Q: What surface does this antibody Fv cover on its target, a RelE/StbE family toxin from Methanobacterium?

Target: MTFFLDVSDEAKHRLRKLKKKDPELTKRILKKFDLIIKNPYHYEVLKGDLHDARKAPVGDKYRIIFDIHEDEKSVIILLFGHRKDIYTKNELFKAFQKSKKRR

Starting design: VH: EVQLVESGGGLVQPGGSLRLSCAASGYFLFFLLVHWVRQAPGKGLEWVGYNNFLNGETNYNEKFKGRFTISSDKSKNTAYLQMNSLRAEDTAVYYCSRLDILERKYYWGQGTLVTVSS VL: DIQMTQSPSSLSASVGDRVTITCRASQAIFKRLAWYQQKPGKAPKLLIYSASNLNTGVPSRFSGSGSGTDFTLTISSLQPEDFATYYCQEESIDSLTFGQGTKVEIK

Here is the predicted structure of the unmutated complex.
């Protein structure tokens, strides 16, 4: 079952910058988006301030963080970034709060 | 900026075959899907199907299943619509349309005319 | 499959009139609705996406509203260049479904 794909403003901004700097990583992220929307519940649920959001790996170093809106059958890509620092980014929490308000 | 150009339209007899092309110029990394849409003279817009450039996945309007095949060639940034067993009612302008997944909006080509007539 | 029904199929109006076109989906599509303008011999031109977002370069007299199953395109003050056929489109990733069109004629 394929979910609809939405991308947060924060993630859009990062993707536009990334496509110029690293097109190959951008392609890998887009391929992971396709996998996520086909089986979003496969991926690990986060805890704490990001509870119910999920993470998907892109190689060893990168993570995609997303939210699921079951009633709309939508995946909301919140942000992506390096695994060492993405969980502390204000952009991620901003995107998550917007996503929760839309529910 | 981003341009889509359809080509390959023309006159063909009933029962014949034709392959349409949709070439993209510009940077299309975020343009995951290509859709084909047709419009018969004086009629509305009718979805034909899509191809996913990343994984090759396709889906078709049931009306065309078995007669039409949508494919793509990543190296040429080009999508194709193969039409077989053509009928007079397949006469239409055929458009390609590609979704920008970031902005959630579709870009359209100019269309190419297919005429199926004896 | 989702069916999209537009109303009216055609209308005539004078320059300056407020014009309203509606689109109804057979099941909930949330805000996944686009509006297009098409003039004879031309490709469809995107006006509104995601129900209410005005596309770049589209005059502010165009607006969209609605969510769920009922959607409206409004032209606040009809201009001579707005004579065209208007289509709604469901924005599913898996398929595109169009309404049958609404022809707007200028008196």
């Amino acid at each position: 079952m394929t979910f609809f794909l939405d991308v947060s403003d924060e993630a859009k901004h990062r993707l536009r910058k990334l496509k110029k700097k690293d097109p190959e990583l951008t392609k890998r992220i887009l391929k992971k988006f396709d996998l996520i929307i086909k089986n979003p519940y496969h991926y690990e649920v986060l805890k704490g301030d990001l509870h119910d959001a999920r993470k998907a790996p892109v190689g060893d170093k990168y993570r995609i963080i997303f939210d699921i809106h079951e009633d709309e059958k939508s995946v909301i890509i919140l942000l992506f970034g390096h695994r060492k620092d993405i969980y502390t980014k204000n952009e991620l929490f901003k995107a998550f709060q917007k996503s929760k308000k839309r529910r | 900026e981003v341009q889509l150009v359809e080509s390959g339209g023309g006159l063909v007899q009933p029962g014949g075959s034709l392959r349409l092309s949709c070439a993209a110029s510009g940077y299309f990394l975020f343009f995951l899907l290509v859709h084909w849409v047709r419009q018969a003279p004086g009629k509305g817009l009718e979805w034909v199907g899509y191809n996913n450039f990343l994984n090759g996945e396709t889906n078709y309007n049931e009306k065309f299943k078995g007669r039409f095949t949508i494919s793509s060639d990543k190296s040429k940034n080009t999508a194709y619509l193969q039409m077989n067993s053509l009928r007079a009612e397949d006469t239409a302008v055929y458009y390609c349309s590609r979704l920008d997944i970031l902005e959630r909006k579709y870009y359209w080509g100019q269309g190419t005319l297919v005429t199926v007539s004896s | 499959d989702i069916q999209m029904t537009q109303s009216p199929s055609s209308l005539s109006a004078s320059v300056g009139d407020r014009v309203t076109i509606t689109c109804r989906a057979s099941q909930a599509i949330f805000k996944r609705l686009a509006w297009y303008q098409q003039k004879p011999g031309k490709a469809p031109k995107l006006l509104i996406y995601s129900a209410s977002n005005l596309n770049t370069g589209v005059p502010s007299r165009f607006s969209g509203s609605g969510s769920g199953t009922d959607f409206t395109l409004t032209i606040s003050s009809l201009q001579p260049e707005d004579f065209a056929t208007y289509y709604c489109q469901e924005e599913s990733i898996d398929s595109l479904t169009f309404g049958q069109g609404t022809k707007v004629e200028i008196k």

A: It covers lysine-rich helices, the strand from Phe4 to Val7, and the stretch from Asp71 to Ser74. Binder residues are marked HC (heavy chain) or LC (light chain), numbered sequentially along each; unmarked residues are the target's. Every structure and outcome here is computed, not measured.

Q: What do HC Y27N, HC F30Y and LC F30Y do to the baseline, the best design so far?

A: Computed binding holds steady, so the baseline stays. In CDR-H1, HC Asn27 adds a hydrogen bond to Lys19, and HC Tyr30 bonds to the Leu15 backbone but leaves Thr26. LC Tyr30 loses Asp71. New bonds may simply offset lost packing.

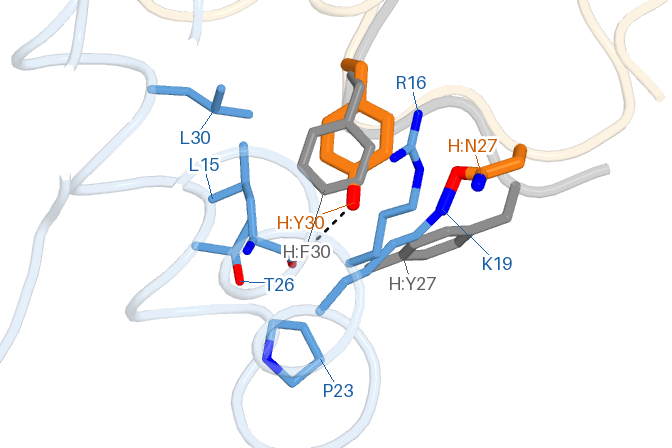
HC F30Y and Y27N near Leu15, Lys19 and Leu30, with old side chains gray, new ones orange and target residues blue. Only one of the repeated predictions is pictured each time, with dashes for its possible hydrogen bonds; only those that persist from model to model count as bonds in the text.

Q: And HC L29M, HC L102D and LC R32T?

A: A large predicted loss. No reliable pose emerges, leaving the cause unclear. In the baseline, HC Leu29 lies against Thr26 and Leu30, HC Leu102 against Val7 and Leu15, and LC Arg32 pairs with Asp6.

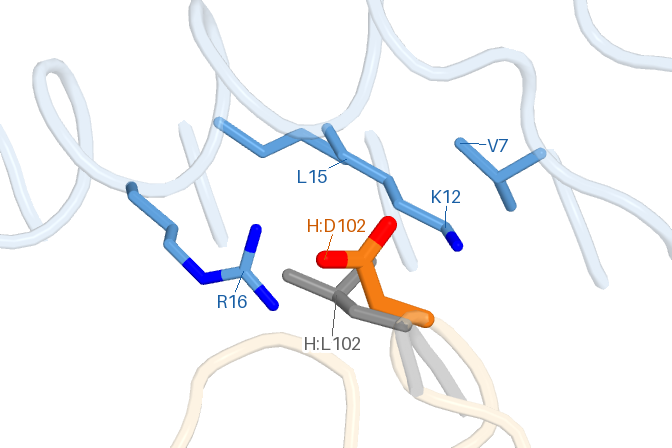
HC L102D, overlaid on the baseline pose, near Val7, Lys12, Leu15 and Arg16.

Q: How about HC L29E, HC E103P and LC I93E?

A: Predicted affinity is about level, and none is kept. The salt bridge to Arg16 passes from HC Glu103 to HC Glu29, which plausibly compensates. LC Glu93 trades packing on Leu5 for a bond to its backbone.

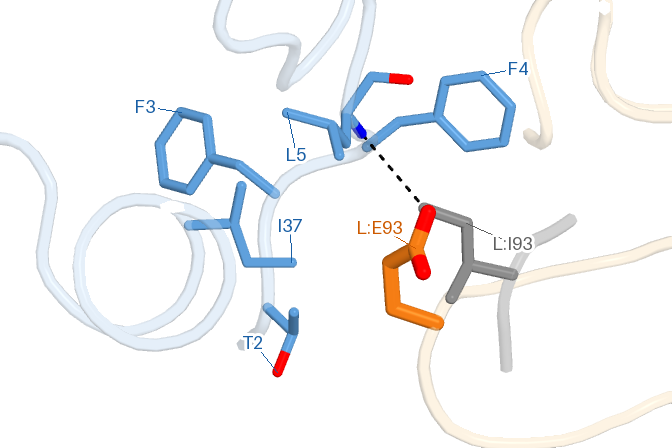
LC I93E near Thr2, Phe4, Leu5 and Ile37.

Q: What follows from HC L29S, HC F30L and LC F30S?

A: Computed binding goes down. HC Ser29 loses its helix contacts, HC Leu30 only grazes the target's Leu30, and LC Ser30 keeps just Glu72. The smaller side chains probably bury less surface.

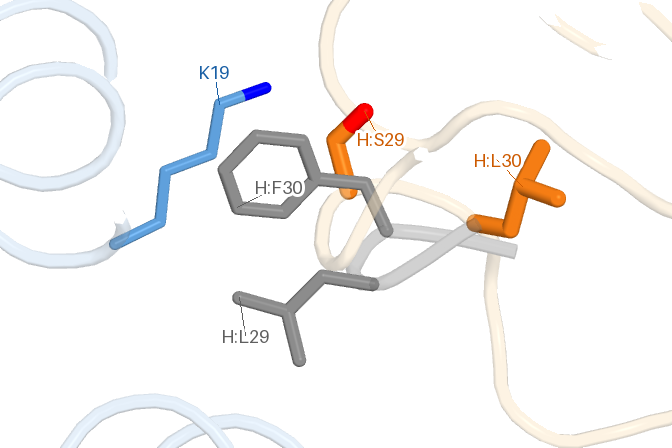
HC L29S and F30L near Lys19, with the old binder overlaid on the new pose.

Q: And HC L54I, HC R104A and LC R32W?

A: This variant underperforms in silico. HC Ile54 keeps Lys31 but loses Leu30. Neither HC Ala104 nor LC Trp32 can retain arginine's salt bridge to Asp6, though the tryptophan still meets Phe4 and Ser74. The costs cannot be separated.

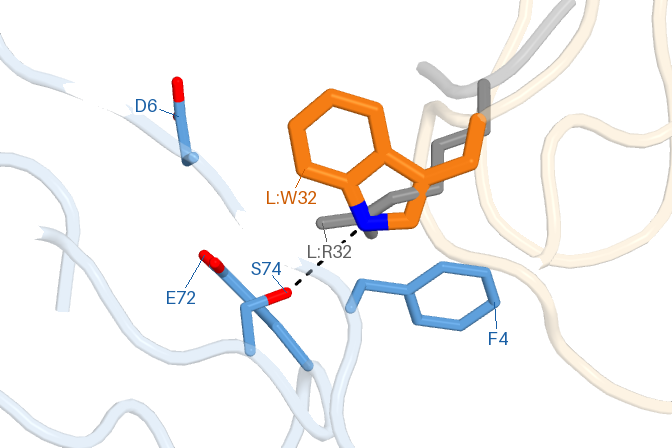
LC R32W near Phe4, Asp6 and Ser74.

Q: What about HC L33Y, LC I29V and LC D94T?

A: A predicted gain, and all three enter the baseline. HC Leu33 had no lasting contact, whereas tyrosine's longer reach and hydroxyl allow a hydrogen bond to Asp34. LC Thr94 settles against Thr2, which the aspartate only brushed. LC position 29 stays off the target.

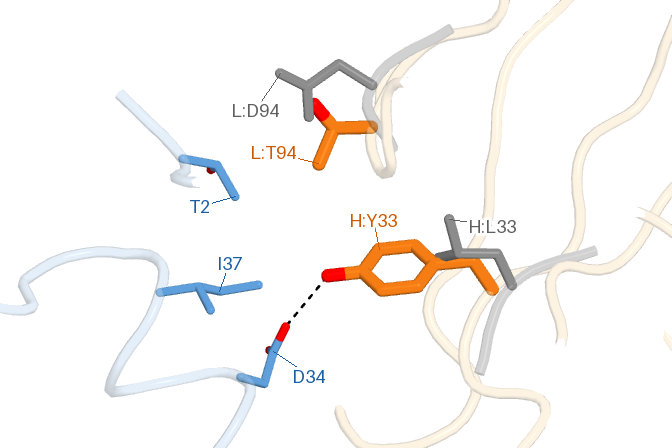
LC D94T and HC L33Y near Thr2, Asp34 and Ile37.

Q: Next, HC L32P, HC R104G and LC R32H?

A: Computed binding goes up sharply, and these carry forward too. Compact LC His32 retains arginine's contacts with Phe4 and Ser74. HC Pro32 gives up Leu30, and HC Gly104 gives up Phe4 and the Asp6 salt bridge. Meanwhile HC Phe30 largely withdraws and HC Phe31 gains Leu5 and Phe33. Proline may reshape CDR-H1 to favor that hydrophobic packing, but no swap is tested alone.

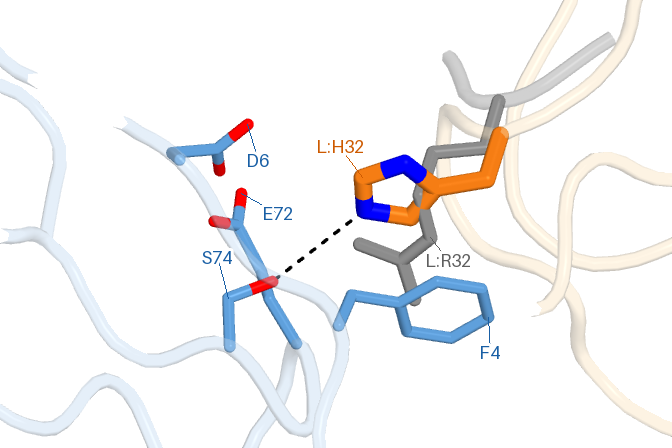
LC R32H near Phe4, Asp6, Glu72 and Ser74.

Q: How does a round of HC F31W, HC Y33L and LC F30P fare?

A: It is expected to hurt. HC Leu33 cannot hydrogen-bond to Asp34, and HC Asn52 loses its own bond there. Bulkier HC Trp31 exchanges Ile37 for Leu30. LC Pro30 touches only Glu72, where phenylalanine also covered Phe4, Asp71 and Lys73.

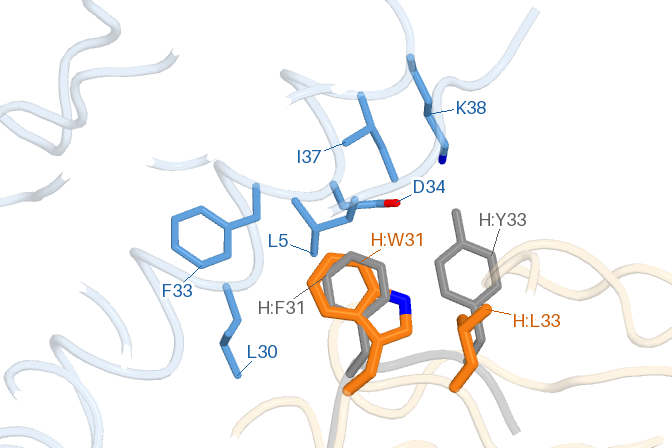
HC F31W and Y33L near Leu5, Phe33, Asp34 and Ile37.

Q: And HC F30N, HC Y33M and HC N52Y?

A: Predicted affinity is far lower, with no dependable pose. HC Phe30 was already marginal, but HC Tyr33 and HC Asn52 both bonded to Asp34, so disturbing that site is a plausible cause.

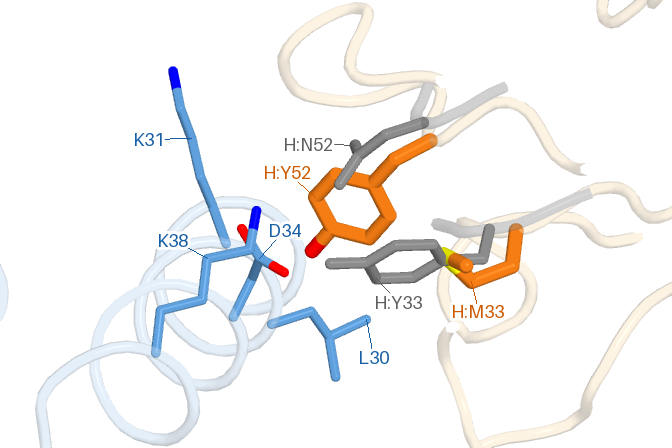
HC N52Y and Y33M near Lys31, Asp34 and Lys38.

Q: What of HC F30Y, HC Y33L and HC E103L?

A: Computed binding drops steeply. HC positions 30 and 103 make little contact before or after, while HC Leu33 again abandons Asp34. That lost bond is the likeliest explanation.

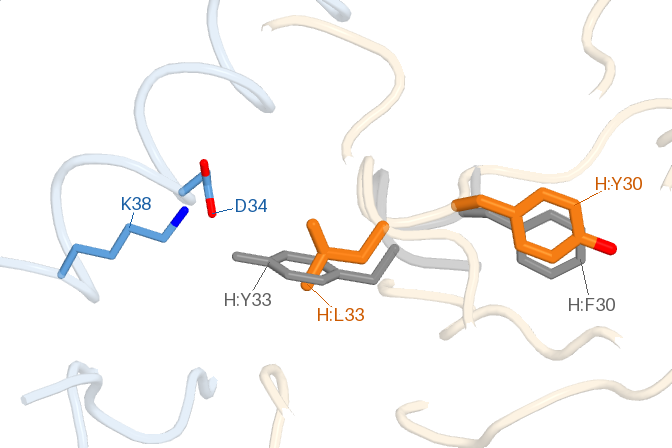
HC Y33L and F30Y, with Asp34 and Lys38.

Q: How about HC E103Y, LC F30Y and LC H32L?

A: The variant underperforms badly in silico. LC Leu32 keeps Phe4 but has no polar group for Ser74. LC Tyr30 bonds to Arg102 while leaving Phe4, Asp71 and Lys73. HC Tyr103 finds no partner, and its neighbor HC Leu102 stops packing against Lys12.

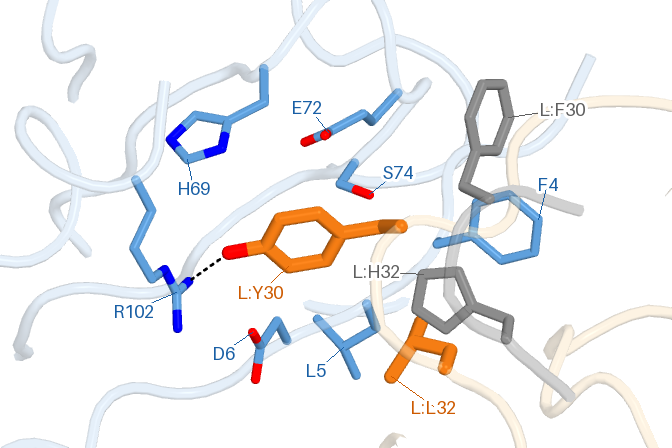
LC F30Y and H32L near Phe4, Glu72, Ser74 and Arg102.

Q: And HC Y33L, LC F30G and LC H32R?

A: This round is expected to hurt greatly. HC Leu33 drops Asp34, LC Gly30 has no side chain to cover Asp71 through Lys73, and the restored LC Arg32 holds neither Phe4 nor Ser74. Both chains thus lose contacts.

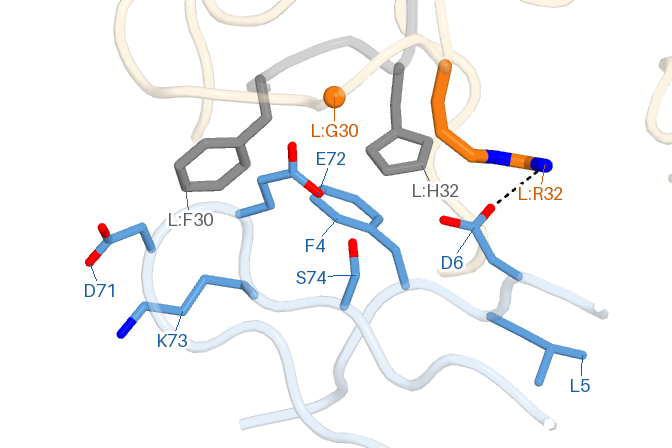
LC H32R and F30G near Phe4, Glu72 and Ser74.

Q: What happens with HC E103W, LC F30W and LC H32L?

A: Predicted affinity is much lower. LC Trp30 preserves most of phenylalanine's contacts, yet LC Leu32 again lacks the Ser74 bond. HC Trp103 merely skims Lys12, and HC Leu102 loses its packing there. Either the missing bond or bulk at HC 103 could be responsible.

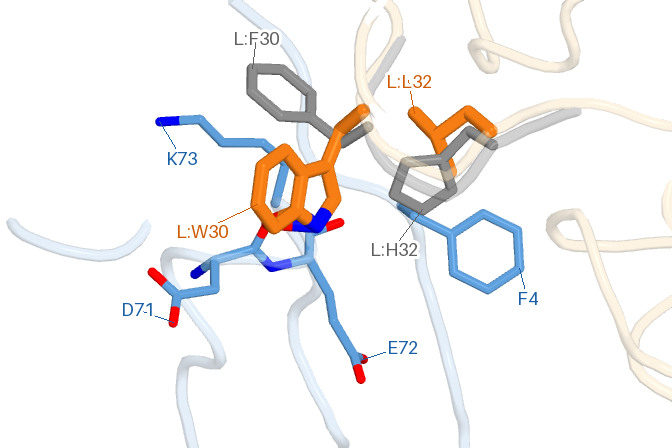
LC F30W and H32L near Phe4 and Asp71 to Lys73, with the old binder overlaid on the new pose.

Q: And HC N55T, HC L99Y and LC I93L?

A: The variant outperforms in silico and becomes the baseline. In CDR-H3, HC Tyr99 bonds to the Leu5 backbone, where leucine made no steady contact. LC Leu93 adds Leu5 to its packing on Ile37. HC Thr55 rests against Lys31 instead of brushing Asp34 and Lys38. Engaging both the backbone and side chain of Leu5 may explain the gain.

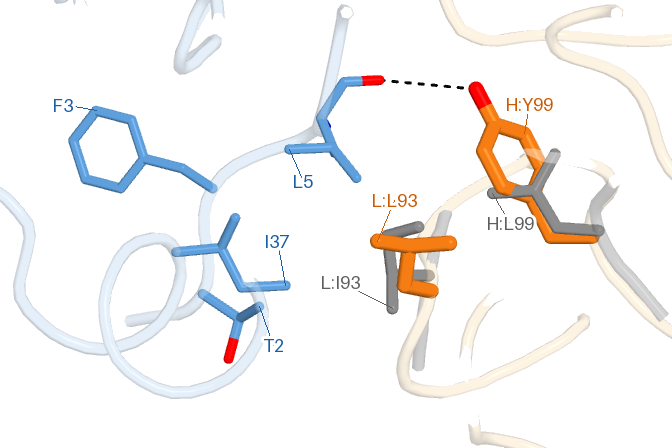
LC I93L and HC L99Y near Leu5 and Ile37.

Q: What about HC F53Y, HC L102D and LC T94S?

A: Computed binding is essentially unchanged, so the baseline stands. HC Asp102 keeps the backbone bond to Lys12 and trades packing there for a salt bridge to Arg16. Aspartate is therefore tolerated in this setting, despite featuring in an earlier predicted loss. LC Ser94 loosens on Thr2, and HC position 53 remains clear of the target.

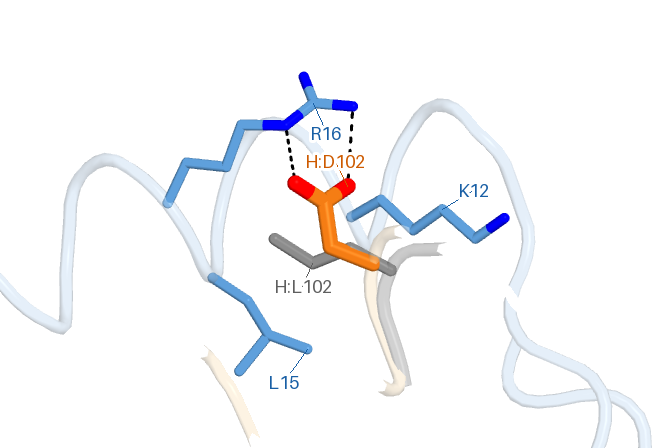
HC L102D near Lys12, Leu15 and Arg16.

Q: And HC F31Y, HC P32R and HC L102Y?

A: A large predicted loss, with a shifted pose. HC Tyr31 leaves Leu5, Phe33 and Asp34, perhaps because its hydroxyl suits that largely hydrophobic patch poorly. HC Tyr102 moves from Lys12 toward Lys19, and HC Tyr27 loses its helix contacts. A new salt bridge from HC Arg32 to Asp34 apparently cannot compensate.

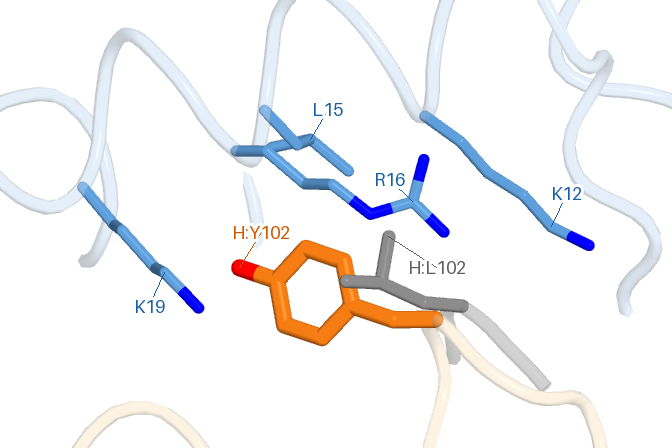
HC L102Y near Lys12, Leu15, Arg16 and Lys19.

Q: Which design comes out best?

A: The one combining HC L32P, L33Y, N55T, L99Y and R104G with LC I29V, R32H, I93L and D94T. Its predicted affinity is far higher than the starting design's, and its interface is confidently modelled.

Final design: VH: EVQLVESGGGLVQPGGSLRLSCAASGYFLFFPYVHWVRQAPGKGLEWVGYNNFLTGETNYNEKFKGRFTISSDKSKNTAYLQMNSLRAEDTAVYYCSRYDILEGKYYWGQGTLVTVSS VL: DIQMTQSPSSLSASVGDRVTITCRASQAVFKHLAWYQQKPGKAPKLLIYSASNLNTGVPSRFSGSGSGTDFTLTISSLQPEDFATYYCQEESLTSLTFGQGTKVEIK

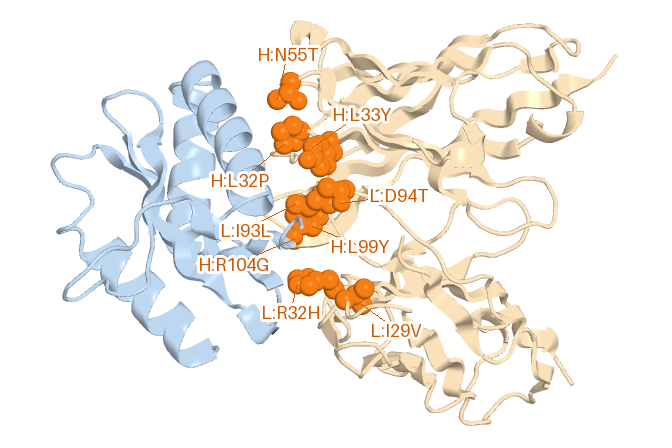
The final complex, target pale blue and binder pale orange, with side chains changed from the start as orange spheres.

Q: What does this target want from a binder?

A: The predictions favor hydrophobic packing bordered by hydrogen bonds, though grouped swaps make individual credit uncertain. HC Phe31 and LC Leu93 cover the patch of Leu5, Phe33 and Ile37, with HC Pro32 against Leu30. Asp34 takes hydrogen bonds from HC Tyr33 and HC Asn52, and the Leu5 backbone takes one from HC Tyr99. Compact, polar LC His32 suits Phe4 and Ser74, while aromatic LC Phe30 spans Asp71 to Lys73. HC Tyr27 and HC Leu29 pack along the helix bearing Lys19, and HC 102 accepts leucine or aspartate beside Arg16.

The predictions argue against replacing HC Tyr33, HC Phe31 or LC His32, shrinking LC Phe30, or putting large aromatics at HC 103. They also caution against counting on salt bridges: the largest predicted gain comes in a round that gives one up.